Researcher: A histidine on one of the target's strands, the second in a histidine-arginine-histidine run, marks the site on this YtkA-like domain-containing protein from Betaproteobacteria.

The target sequence is: MKPSRIPLAWLLGAAVPAFAACPPPPEAGARLDSGPIQLAWRAEPAPIAVSRPFALIVTLCPAEARLLRVDATMPEHRHGMNYRPSLQPLGSGQWRVEGLLWHMAGRWELRLDVEAAGVKQSLRQSVTLP

The starting minibinder, 82 residues long, is: SEEEEAKEWKSSFLALWMLLRAMQENPDFFKKMMGEEGYKKQIEKIKEFFKEFKEFAKNLKNEEDKKELLRLYKEAMKDLGL

This is the structural model for those sequences.
């Protein structure tokens, strides 16, 4: 019955403390950091297995950072994925990367392209499949 | 050198053999990811590479390398049902 009018001071007092307290927690997975950007990733399901479809959950800090592209190659075979996984923002700096399948054993180089404050960076991690 | 080139051809062949095998085992996944036309085109590209690989192997001067690559070719064709 009363119209809810929130004072402007209340809105200012609720400003975004999560951005200041952000490193990804340990359960977010393996860390890749580059300057102002902190990244964690994990596979679902884990561990990654040859020819089994999987997704990544990627956590970016600060939360307004963007995931631009995910790719993977096998440097020793000069081959990689011949398709692009989809990227879905989940909110709060989290992203789901859907549609990965690594078709052979050996060393894969995961590449994550990110952007924060107009600056683009590529982060890389070696992942070896038995 | 011919030896280094043969190693590079072998490496690429093994990767594409495993890719086509994965595409045969997971057709819906690959069709979804690359589209039905992309899926068909990828298979055609891989099969064309296999023809080129066989011709490369046949023209090797080193007999041990030739035997090895032609053996891999025959094994892959049997595995893939080609």
């Amino acid at each position: 019955m009363k119209p809810s009018r929130i004072p402007l001071a209340w809105l200012l007092g609720a400003a975004v403390p999560a951005f200041a307290a952000c490193p990804p927690p340990p359960e977010a997975g393996a860390r890749l950091d580059s300057g102002p950007i902190q990244l964690a990733w994990r596979a679902e399901p884990a561990p990654i297995a040859v020819s089994r479809p999987f997704a990544l959950i990627v956590t970016l800090c600060p939360a307004e950072a963007r995931l631009l592209r995910v790719d993977a190659t096998m440097p020793e075979h000069r081959h990689g994925m011949n398709y692009r996984p989809s990227l879905q923002p989940l909110g709060s700096g989290q992203w789901r990367v859907e549609g990965l399948l690594w078709h052979m054993a050996g060393r894969w180089e995961l590449r994550l392209d990110v952007e924060a404050a107009g600056v683009k960076q590529s982060l890389r991690q070696s992942v070896t499949l038995p | 050198s011919e030896e280094e080139e043969a190693k590079e051809w072998k490496s690429s062949f093994l990767a594409l053999w495993m890719l086509l095998r994965a595409m045969q085992e997971n057709p819906d996944f690959f069709k979804k990811m690359m589209g039905e036309e992309g899926y068909k085109k990828q298979i055609e590209k891989i099969k064309e590479f296999f023809k080129e690989f066989k011709e490369f192997a046949k023209n090797l001067k080193n007999e041990e390398d030739k035997k090895e690559l032609l053996r891999l070719y025959k094994e892959a064709m049997k595995d893939l049902g080609l």

Modeller: That histidine is the target's H79. No binder here has been made or tested, and all structures and binding effects are computed.

Researcher: Tell me what the binder replacements L16Y and Q42D do to affinity for the target.

Modeller: They raise it, in the prediction. In helix 1, L16 only grazes the target's H79, whereas Y16 rests against it, and the binder's L19 now does too. In helix 3, D42 turns a marginal contact with the target's N82 into a hydrogen bond. Either replacement could be responsible, and this mutant becomes the reference.

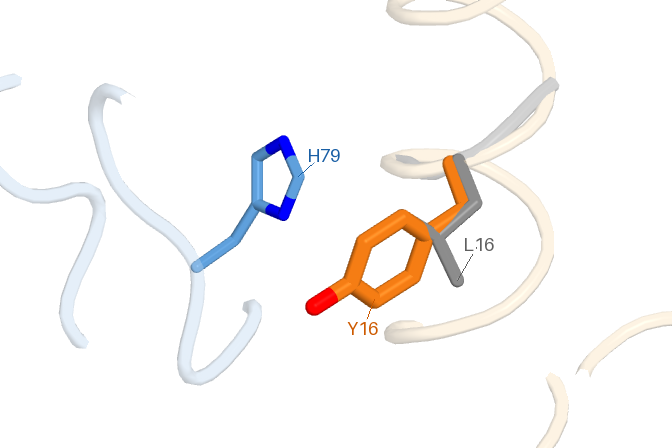
L16Y beside the target's H79, with the old side chain gray, the new one orange and target residues blue. Throughout, dashed lines are the polar contacts of just the one model drawn; the discussion ignores those that don't recur across predictions.

Researcher: Describe the predicted binding consequence of S12P with A15L or two.

Modeller: Steep decline. In the reference, S12 skims the target's H77 and A15 lies against H77 and H79. The mutant has no reliable placement, so its contacts are unknown. Proline may disrupt helix 1, or leucine may fit poorly. Neither is kept.

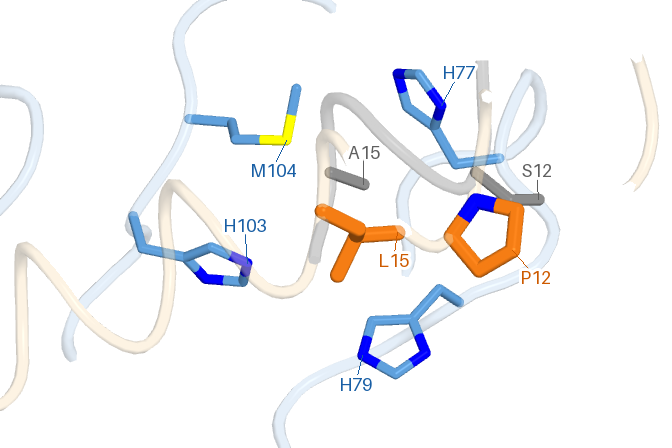
S12P and A15L with the target's H77, H79, H103 and M104.

Researcher: Does the mutant with A15F, M18Y, L19E and Q24K enhance binding?

Modeller: Yes, it is predicted to. A15 reaches only the target's H77 and H79, while F15 adds M74, G80, H103 and M104, plus a backbone hydrogen bond to H103. The ring seems to fill space that alanine leaves empty. Y18 keeps methionine's contact with M104. E19 gives up leucine's contact with H79, stays against H103 and hydrogen-bonds to N82. Position 24 makes no lasting contact either way. The binder's S12 and Y16 also gain hydrogen bonds to H79. The credit cannot be divided, and all four enter the reference.

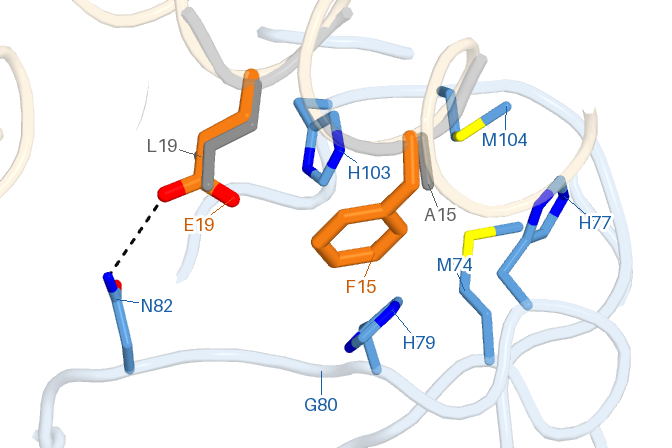
A15F and L19E with the target's M74, H77, H79, G80, N82, H103 and M104.

Researcher: What do Y18Q, A22F, F29L and F30W do to affinity?

Modeller: They lower predicted affinity sharply, leaving no trustworthy bound structure. In the reference, Y18 covers the target's M104, and A22 brushes S51, L101 and H103. In helix 2, F29 lies across P53, Y83, G99, L100 and L101, with F30 against Y83 and L101. Resizing so many side chains probably spoils the fit, and the reference stands.

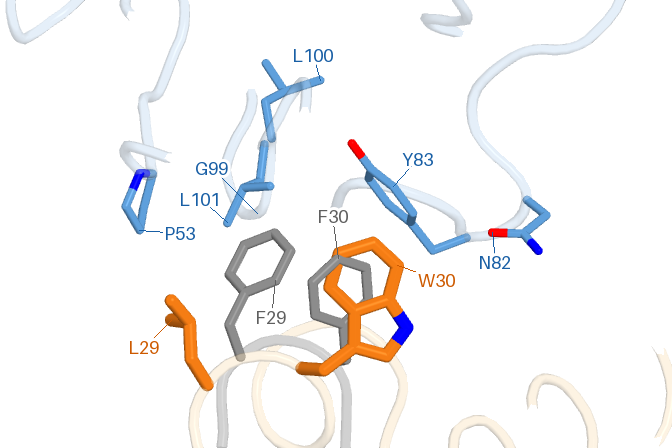
F29L and F30W with the target's P53, N82, Y83, G99, L100 and L101.

Researcher: In brief, what is the consequence of E8R with M33S?

Modeller: A large predicted decline. E8, in helix 1, is just within reach of the target's R78, and arginine there brings two positive charges together. M33, in helix 2, sits on Y83 and G99, whereas the short, polar serine hardly reaches Y83 and R84. Repulsion and lost packing could both contribute, so both replacements are dropped.

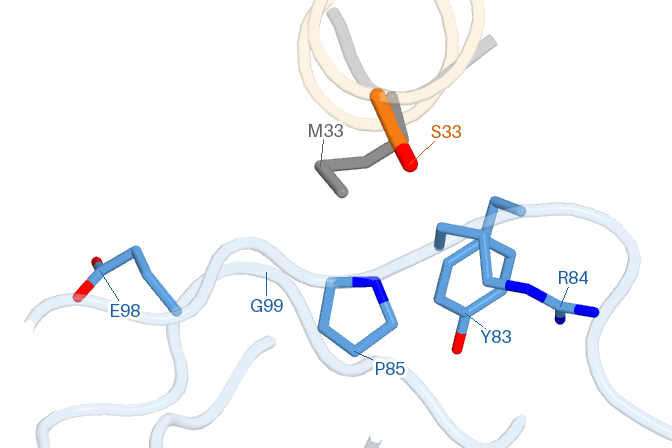
M33S with the target's Y83, R84, P85, E98 and G99.

Researcher: Do F15L, Y18F, N26Q and M33I together enhance binding?

Modeller: No, predicted binding is much reduced, and the mutant finds no dependable position. The replacements look conservative, yet they alter the binder's contacts with the histidines at 15, M104 at 18, L101 at loop position 26, and Y83 and G99 at 33. Losing the F15 ring is one plausible cause. None is carried forward.

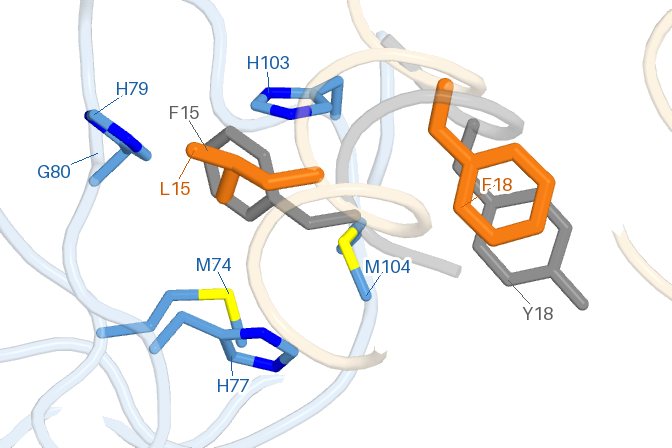
F15L and Y18F with the target's M74, H77, H79, G80, H103 and M104.

Researcher: Tell me what L14E, F15W, A22N and D42K do to affinity.

Modeller: They lower it greatly in the prediction, and how this mutant would sit is uncertain. L14 and A22 touch the target only lightly. Tryptophan may be too bulky for the space F15 occupies, and lysine cannot accept a hydrogen bond from the target's N82 as D42 can. The reference is unchanged.

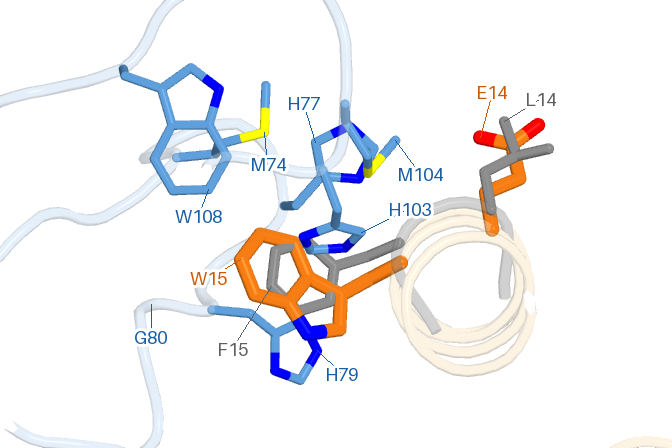
F15W and L14E with the target's M74, H77, H79, G80, H103, M104 and W108.

Researcher: Sum up the binding consequence of E8P, S11E, E19A and F30Y.

Modeller: Severe predicted decline, with no credible docking. The reference's S11 hydrogen-bonds to the target's H77 and the backbone of E76, where a longer, acidic side chain may not fit. Alanine removes the group E19 uses to bond with N82, and proline may distort helix 1. The effect of F30Y, beside Y83 and L101, cannot be separated out. All four are discarded.

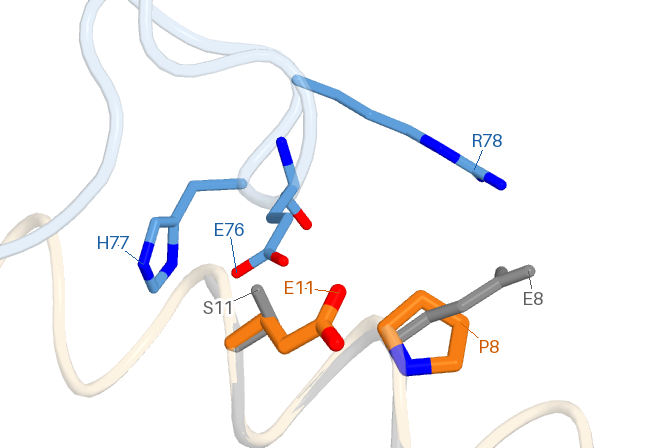
S11E and E8P, laid onto the earlier design's pose, with the target's E76, H77 and R78.

Researcher: Does F15I with F30M enhance binding?

Modeller: No, it is expected to weaken binding greatly. I15 keeps the target's H77, H79 and M104 but loses M74, G80 and H103. M30 loses Y83 and scarcely meets L101. The binder's S11 also loses its backbone-mediated hydrogen bonds to E76 and H77, and S12 its bond to H79. New contacts, from the binder's E25 to S51 and N26 to P53, apparently cannot compensate. The reference holds.

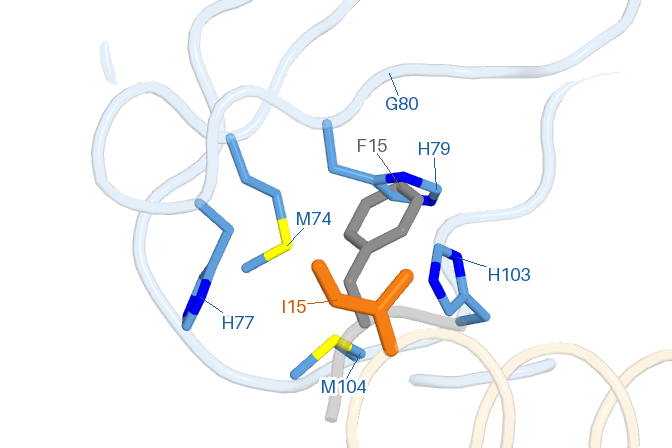
F15I with the target's M74, H77, H79, G80, H103 and M104.

Researcher: And what does F15I do to affinity when paired with E8K?

Modeller: Predicted affinity again falls a long way. K8 loses glutamate's faint contact with the target's R78, though the binder's Y18 gains one with H103. I15 sheds the same contacts as before, and the same bonds from S11 and S12 vanish. That repetition suggests phenylalanine helps seat the neighbouring turn of helix. Neither replacement stays.

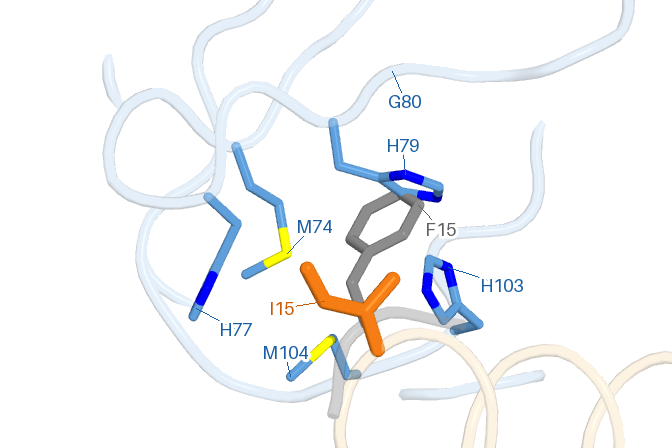
F15I, from the mutant with E8K, among the target's M74, H77, H79, G80, H103 and M104.

Researcher: Give me the consequence of F15L with Y18R, briefly.

Modeller: Marked predicted decline, with no convincing bound arrangement. Leucine lacks the broad, flat face that F15 sets among the target's histidines, and arginine brings charge to where Y18 meets the nonpolar M104. Either could matter, so the reference keeps both rings.

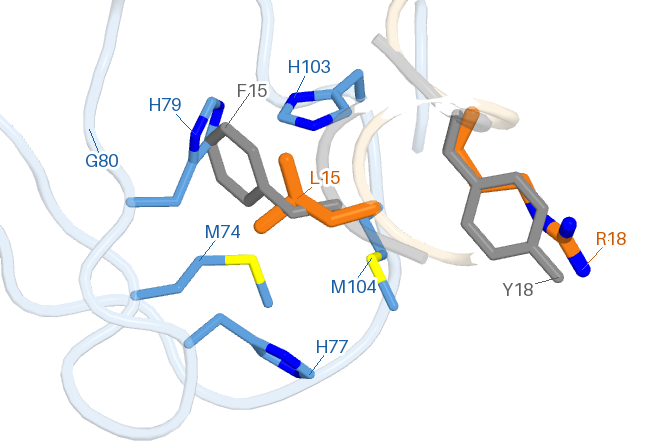
F15L and Y18R with the target's M74, H77, H79, G80, H103 and M104.

Researcher: Does the mutant with S12D and F30Y enhance binding?

Modeller: Yes, according to the prediction. D12 keeps serine's hydrogen bond to the target's H79 and adds a salt bridge to R78. Y30 stays on L101 but loses phenylalanine's contact with Y83. The added charge pair is the likelier explanation, though no mutant isolates it. Both replacements join the reference.

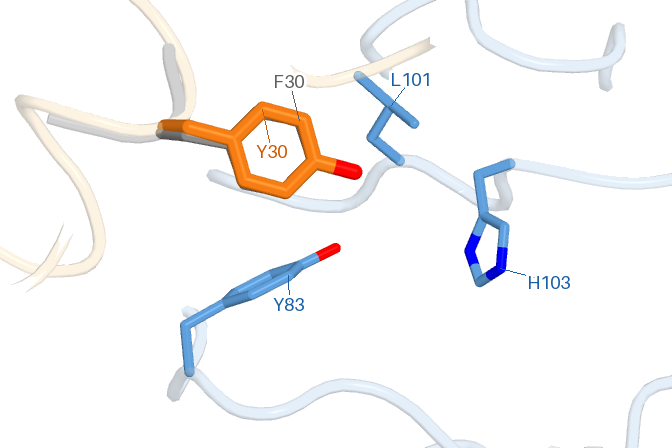
F30Y with the target's Y83, L101 and H103.

Researcher: Tell me what F15A and Y18L do to affinity.

Modeller: They lower it heavily, as modelled. L18 still meets the target's M104, as tyrosine does. A15 keeps only H79 and the backbone bond to H103, while the binder's S11 loses its backbone bond to H77 and D12 its bond to H79. The space vacated by the F15 ring is the probable cause, and the reference remains.

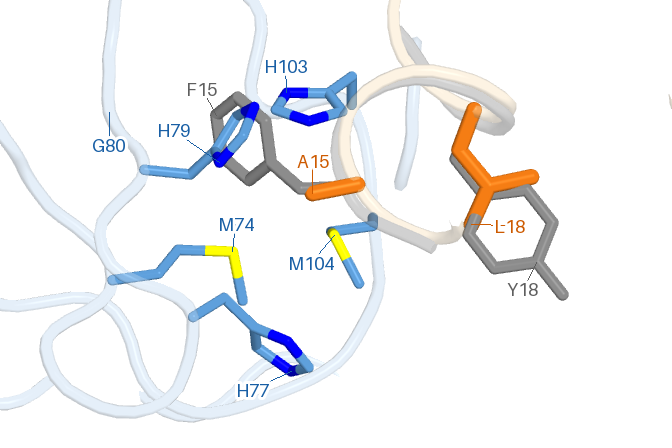
F15A and Y18L with the target's M74, H77, H79, G80, H103 and M104.

Researcher: What is the predicted consequence of L14A with F29Y?

Modeller: Decline. A14 still skims the target's M104 but loses leucine's light touch on H77. Y29 retains most of phenylalanine's contacts and hydrogen-bonds to the backbone of L100, but leaves Y83. The binder's D12 gains packing against H79. Burying a hydroxyl may cost more than its bond repays, or L14 may matter more than it appears to. Neither is adopted.

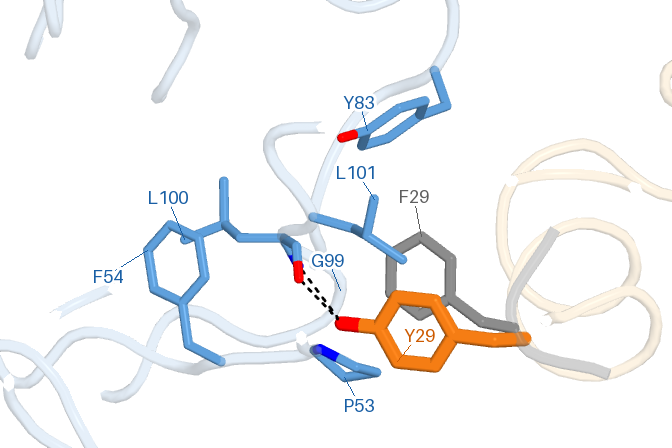
F29Y with the target's P53, F54, Y83, G99, L100 and L101.

Researcher: Do A22N and D42H enhance binding?

Modeller: No, they reduce predicted binding. N22 keeps alanine's contact with the target's H103 and adds hydrogen bonds to S51 and the H103 backbone. H42 bonds to N82 as aspartate does and also leans on it, as does the binder's M34. These extra contacts do not explain the decline. The reference keeps A22 and D42.

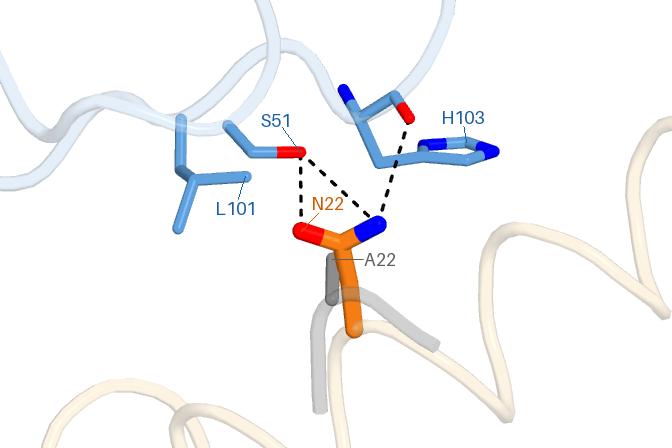
A22N with the target's S51, L101 and H103.

Researcher: What do E8Q and F29I do to affinity?

Modeller: They lower computed affinity substantially. In the reference, E8 forms a salt bridge with the target's R78, and neutral Q8 merely lies against it. I29 keeps only P53, losing Y83, G99, L100 and L101. Although the binder's D12 gains packing on H79, both losses probably weigh more. Neither replacement is kept.

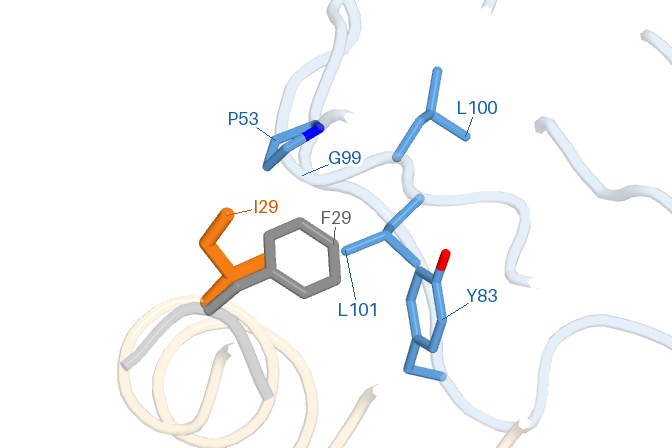
F29I with the target's P53, Y83, G99, L100 and L101.

Researcher: Which design is best overall?

Modeller: The reference carrying S12D, A15F, L16Y, M18Y, L19E, Q24K, F30Y and Q42D. It is predicted to bind far better than the start, with a confidently modelled interface.

Its sequence is: SEEEEAKEWKSDFLFYWYELRAMKENPDFYKKMMGEEGYKKDIEKIKEFFKEFKEFAKNLKNEEDKKELLRLYKEAMKDLGL

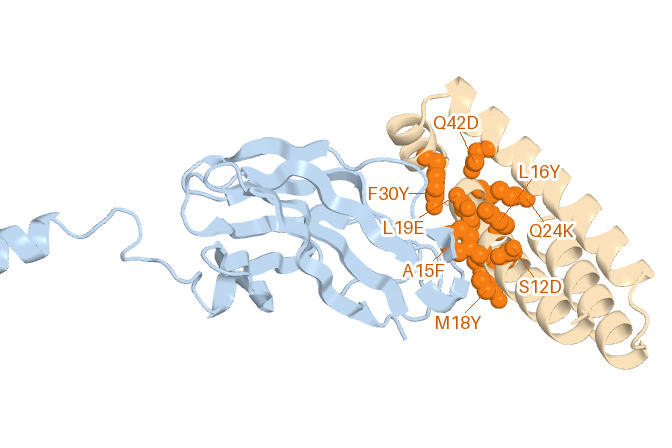
The final complex, with the target pale blue, the binder pale orange and side chains that differ from the start as orange spheres.

Researcher: What does this target want from a binder?

Modeller: The predictions favor two phenylalanine anchors: binder position 15 among the target's H77, H79, H103 and M104, and position 29 across P53, Y83 and G99 to L101. Around them, they favor acids at 8 and 12 facing R78, serine at 11 for E76 and H77, tyrosine at 16 for H79, and hydrogen-bond acceptors at 19 and 42 for N82. Y18 on M104, a small A22 on H103, N26 and Y30 on L101, and M33 on Y83 complete the surface.

They disfavor resizing either anchor, positive charge near R78 and proline in helix 1, and extra hydrogen bonds alone do not ensure a gain. Every mutant combines replacements, so these preferences for single positions remain inferences.